Side-chain swaps in a nanobody against a Halobacillus GyrI-like protein

The target is a GyrI-like domain-containing protein from Halobacillus.

Target sequence: MEPQIVQLENVYVIGESRSMTLTKDKTIELWKSFKPKVKMIPERKDEYFYNLSIYPEGFEWNTFACDTCFTRWAAVHVPSNDEPPESMESFTLNGGLFAVFIHKGPARTFVRTLDTIFNEWLPNSLYDLDERPHFERMGPEYRMDDLNAEEEVWIPIK

Starting nanobody, numbered sequentially along the chain: QVQLQESGGGLVQAGGSLRLSCAASGSPVRLMIFGWYRQAPGKQRELVAVINDDGTKYADSVKGRFTISRDNAKNTVYLQMDSLRPEDTAVYYCNAVLKYFPRLAYWGQGTQVTVSS

All structures and outcomes here come from computation, and none was measured in an experiment.

The first step swapped P102->F in the nanobody's CDR3, and predicted affinity decreased. The proline had nestled among target L22, Y55, W61 and F64, whereas the variant could not be placed reliably. Phenylalanine may have been too bulky there, or the loop may have needed proline's rigidity.

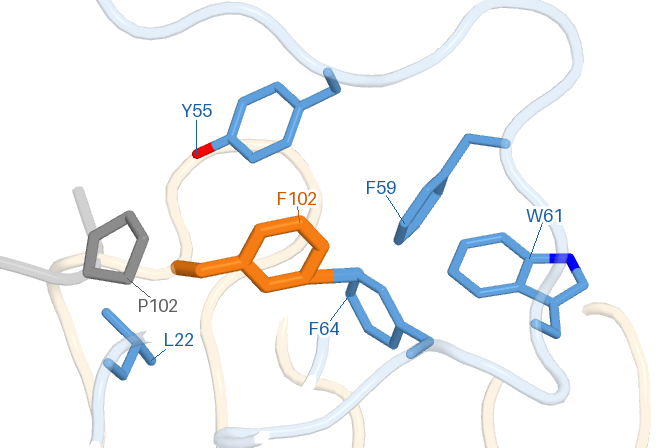
P102->F beside target L22, Y55, W61 and F64, with the old side chain gray, the new one orange and target residues blue. Each close-up shows one of several predicted models, with close polar atoms joined by dashes; the text goes by what most predictions agree on, which may be fewer bonds.

With R30->Y in CDR1, predicted affinity was about the same. Arginine had only grazed target N119, while tyrosine rested against it and formed a hydrogen bond. That extra contact brought no clear benefit, and the starting design remained the baseline.

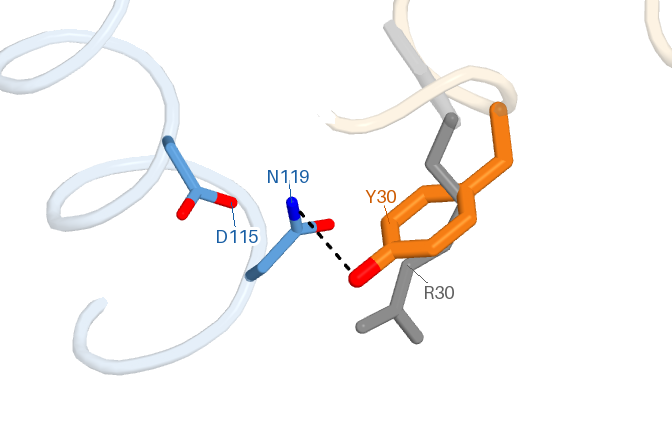
R30->Y near target D115 and N119.

Next came F101->N in CDR3, which lowered predicted affinity. The phenylalanine had sat in a largely hydrophobic pocket formed by target F110, L114, F118, H134, E136, V153 and I155. The variant's binding mode was uncertain, but a small polar amide would probably fill that space poorly.

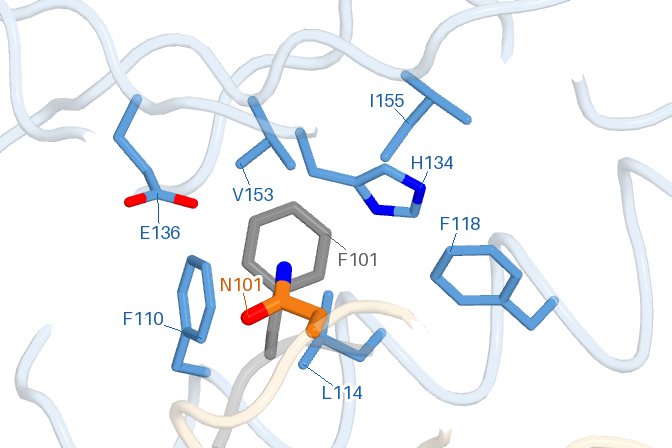
F101->N among target F110, L114, F118, V153 and I155.

Pairing K57->E in CDR2 with R103->H in CDR3 decreased predicted affinity sharply. K57 had made only marginal contact with target T63, while R103 lay against target F110 and formed a salt bridge with E151. No dependable complex emerged. Losing the salt bridge is a plausible cause, although the charge reversal at 57 could also have contributed.

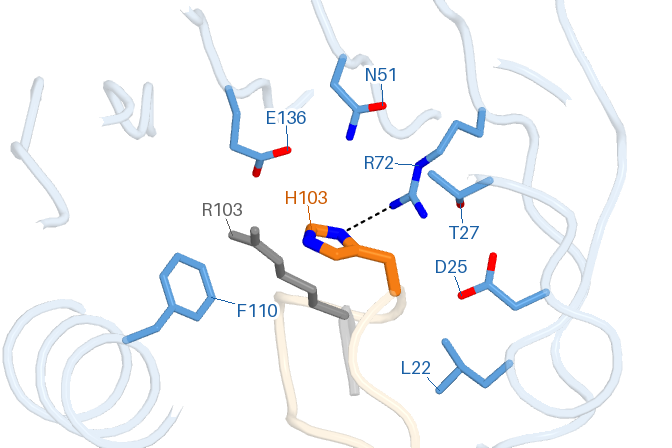
R103->H, one of the two swaps, near target R72, F110 and E136.

Y100->H in CDR3 left predicted affinity essentially unchanged. Histidine retained tyrosine's contacts with target W61 and L129 and its backbone hydrogen bond to H134, losing only F118. A smaller aromatic ring seemed adequate, but the baseline kept tyrosine.

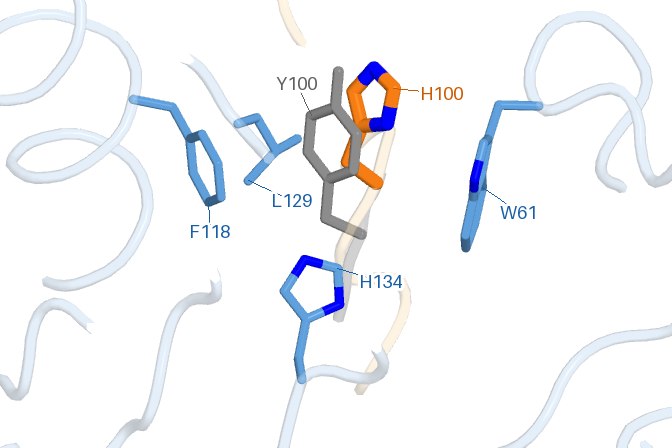
Y100->H beside target W61, F118, L129 and H134.

For the CDR2 pair N52->L and D54->E, predicted affinity was lower. Both original residues had touched target N62, and the variant had no trustworthy placement. Short polar side chains may suit this polar neighbor better, though the effects of the two swaps could not be separated.

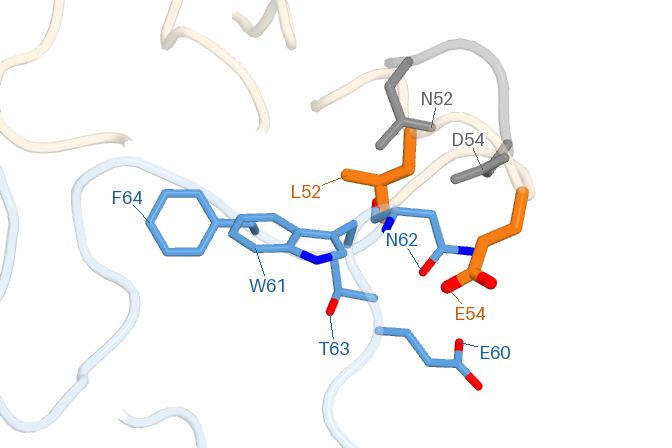
N52->L and D54->E near target W61, N62 and T63, with the variant laid onto the earlier design's pose.

Combining R30->S in CDR1 with F101->P in CDR3 produced a large decrease in predicted affinity. The model could not settle on a complex. R30 had hardly reached target N119, so suspicion falls mainly on position 101, where proline would leave much of the pocket empty and constrain the backbone.

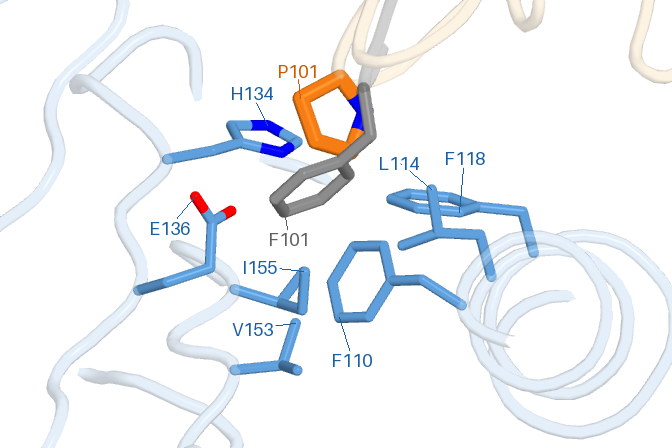
F101->P, one of the two swaps, among target F110, L114, F118 and I155.

After V50->T in CDR2, predicted affinity held roughly steady. Valine had skimmed target F64 and A65, and the similarly sized threonine skimmed N62 and F64. With so little contact, the added hydroxyl apparently mattered little, and the swap was not kept.

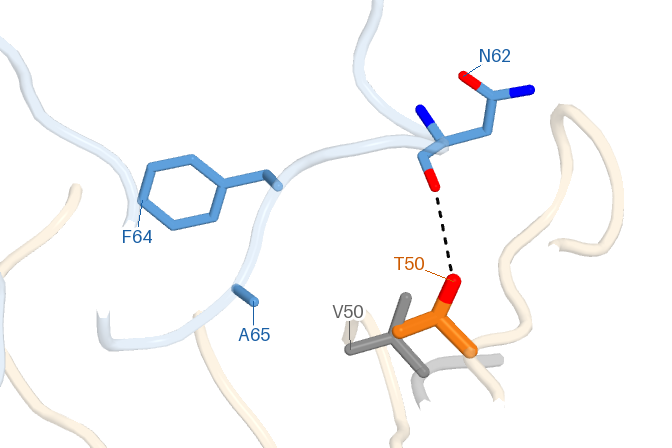
V50->T near target N62, F64 and A65.

Predicted affinity decreased with D54->R in CDR2. Aspartate had lain against target N62, and the arginine variant's position was unresolved. Both variants that lengthened this side chain had fared worse, whatever its charge, which hints at a preference for something short.

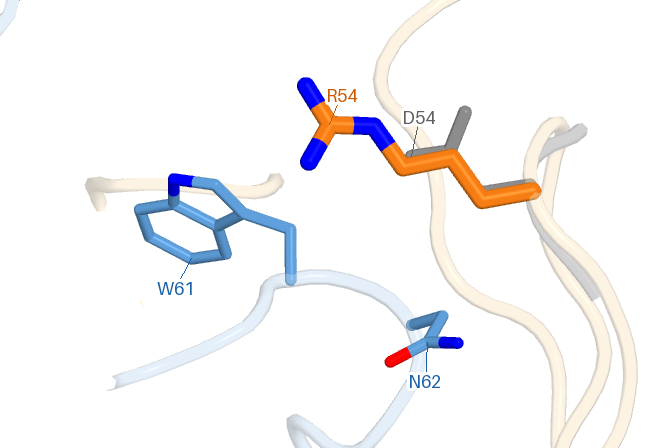
D54->R near target W61 and N62, with the variant laid onto the earlier design's pose.

The CDR1 swap L31->E made predicted affinity much lower. Leucine had leaned on the ring of target F118, and no credible complex was found with glutamate. A carboxylate is probably a poor partner for that nonpolar surface, especially with the acidic target D115 nearby.

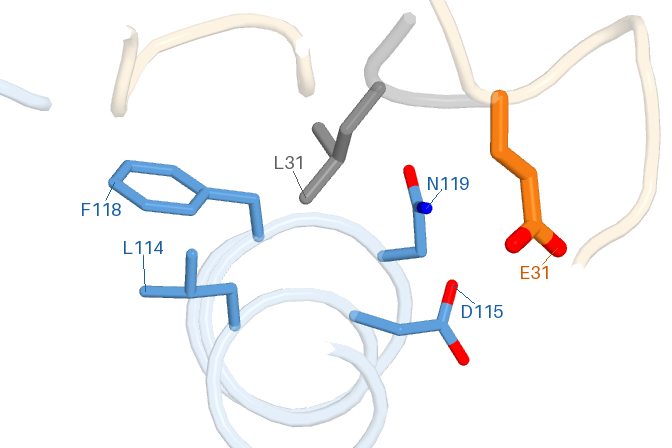
L31->E near target L114, D115, F118 and N119.

L31->D, at the same position, decreased predicted affinity steeply. It also removed the leucine contact with target F118 and left the binding mode unclear. Two acids of different length had the same effect, pointing to charge or lost hydrophobic contact rather than reach.

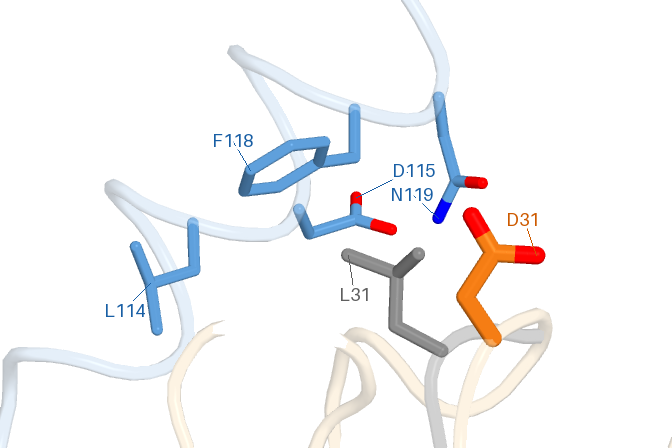
L31->D near target L114, D115, F118 and N119.

With L104->D in CDR3, predicted affinity increased, and this design became the baseline. Both side chains only brushed target L22 and A107. Elsewhere, nanobody V97 gained contact with target C66, while nanobody L47 lost target A65 and nanobody Y100 lost its backbone bond to target H134. These contacts do not readily explain the gain, though an acid might complement the nearby target R108.

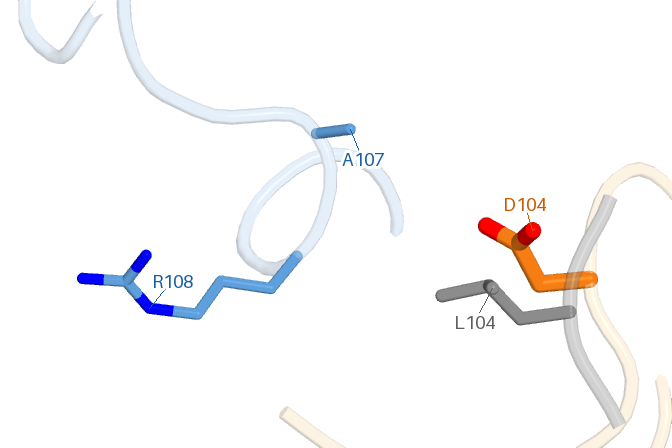
L104->D near target A107 and R108.

I33->V in CDR1 and K57->R in CDR2 together raised predicted affinity, and both were carried forward. Valine kept isoleucine's contact with target F64. Where lysine had scarcely met target T63, arginine formed a salt bridge with D67. Nanobody V50 also settled against target A65, and the backbone of nanobody P102 hydrogen-bonded to target R72. The salt bridge is an appealing explanation, but neither swap was tested alone.

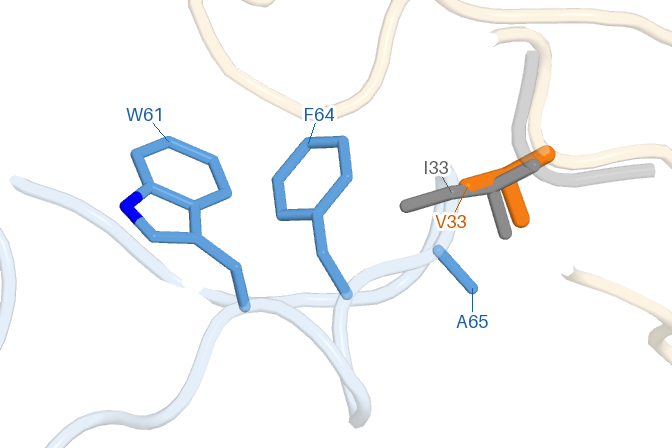
I33->V, one of the two swaps, beside target W61, F64 and A65.

Against that baseline, Y100->N in CDR3 gave lower predicted affinity. Tyrosine had touched target W61, F118 and L129, while asparagine made only glancing contact with W61. Nanobody L31, K99 and F101 each lost a contact too, although L98 and W107 gained one apiece. Given that histidine had been tolerated, a ring here probably helps seat the loop.

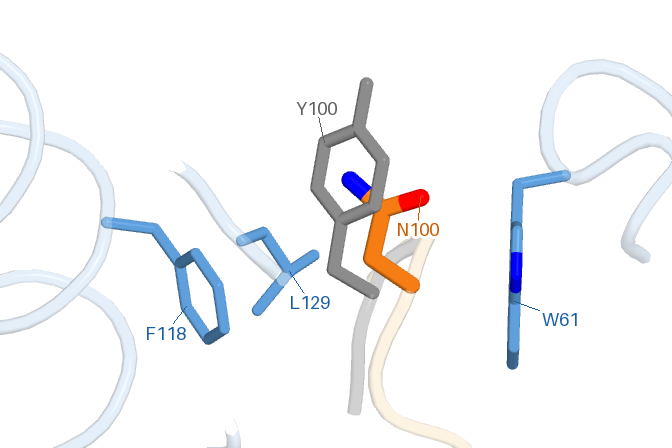
Y100->N beside target W61, F118 and L129.

Swapping L98->Y in CDR3 increased predicted affinity, and the tyrosine joined the baseline. Leucine had contacted only target L114. Tyrosine spread across V111, L114, D115 and F118 on that helical face and hydrogen-bonded to D115. It likely suited the site by covering nonpolar surface while offering a polar partner to the acid.

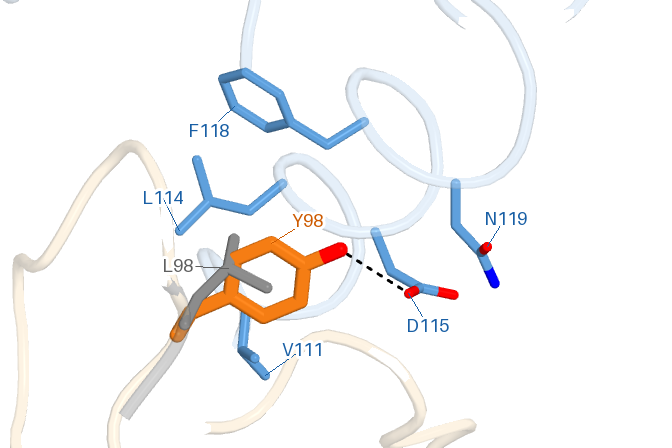
L98->Y against target V111, L114, D115 and F118.

Predicted affinity was far lower with the CDR3 pair Y100->R and R103->S. At 100, arginine kept target W61 and L129 and hydrogen-bonded to the backbone of D130 and R132, but lost F118. At 103, serine still touched target F110 but gave up the baseline's salt bridges to E136 and E151. Nanobody F101 also lost target F110. The new hydrogen bonds apparently could not offset these losses, and either swap may have contributed.

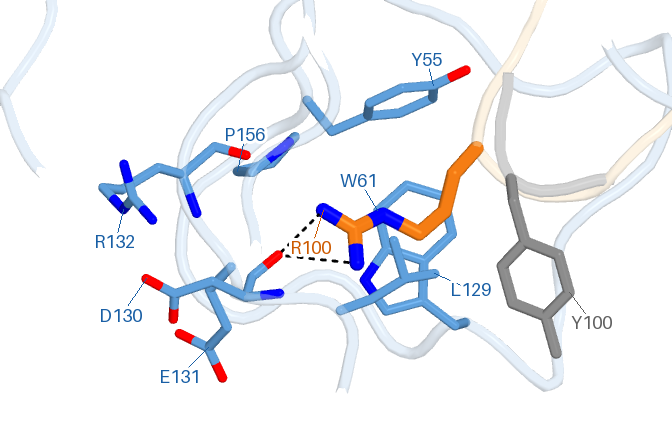
Y100->R, one of the two swaps, near target W61, L129, D130 and R132.

R30->S in CDR1 with F101->W in CDR3 made little difference to predicted affinity, so the baseline stood. Serine preserved the hydrogen bond that R30 by then made to target N119. Tryptophan kept all of phenylalanine's pocket contacts, added target F135 and hydrogen-bonded to E136, while nanobody K99 and P102 lost target W61. The pocket thus seemed to accept a larger ring. R30->S being tolerated here also points toward proline as the cause of the earlier drop.

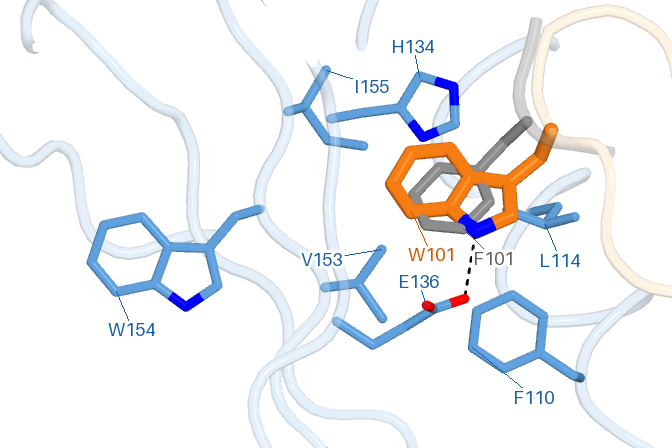
F101->W, one of the two swaps, among target F110, L114, H134, E136 and I155.

When V33->L in CDR1 was combined with R103->G in CDR3, predicted affinity decreased greatly. In the baseline, V33 rested against target A65 and R103 paired with target E136 and E151. The variant could not be positioned with any certainty. Glycine removed those salt bridges and may have loosened the loop, though leucine could also have crowded position 33.

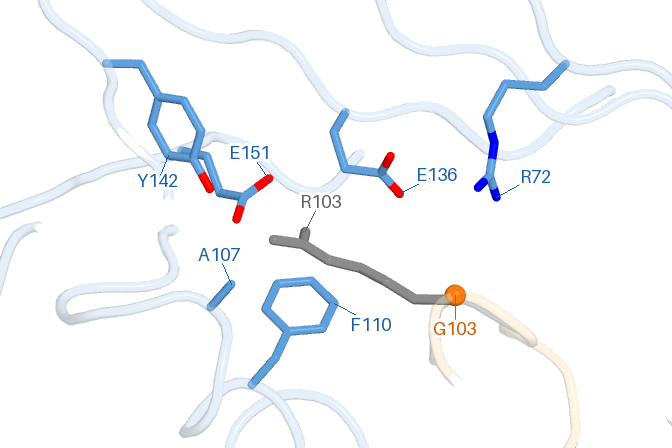
R103->G, one of the two swaps, near target F110, E136 and E151.

The best design overall carried I33->V, K57->R, L98->Y and L104->D. Its predicted affinity was much higher than the starting nanobody's, and its interface was modelled with confidence.

Final nanobody: QVQLQESGGGLVQAGGSLRLSCAASGSPVRLMVFGWYRQAPGKQRELVAVINDDGTRYADSVKGRFTISRDNAKNTVYLQMDSLRPEDTAVYYCNAVYKYFPRDAYWGQGTQVTVSS

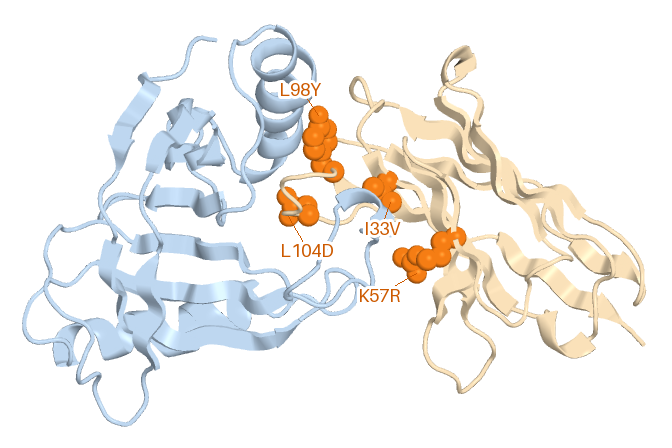
The final complex, with the target pale blue, the nanobody pale orange and the side chains that differ from the start as orange spheres.

For this target, the predictions favor an interface built around an aromatic-rich CDR3. Nanobody position 101 needs a large ring, phenylalanine or apparently tryptophan, in the pocket lined by target F110, L114, F118, V153 and I155. Position 100 prefers tyrosine or histidine against target W61 and L129, and position 98 benefits from tyrosine beside target D115. Proline suits 102, and leucine suits 31 against target F118.

Around that core, the predictions favor arginine at 103 facing target E136 and E151, and arginine at 57 facing target D67, although both were only ever changed alongside another swap. Aspartate is preferred to leucine at 104, while positions 30 and 50 tolerated the limited changes tried. The things to avoid are acids at 31, asparagine at 100 or 101, phenylalanine at 102 and, more tentatively, proline at 101, longer side chains at 54 and loss of the arginine at 103.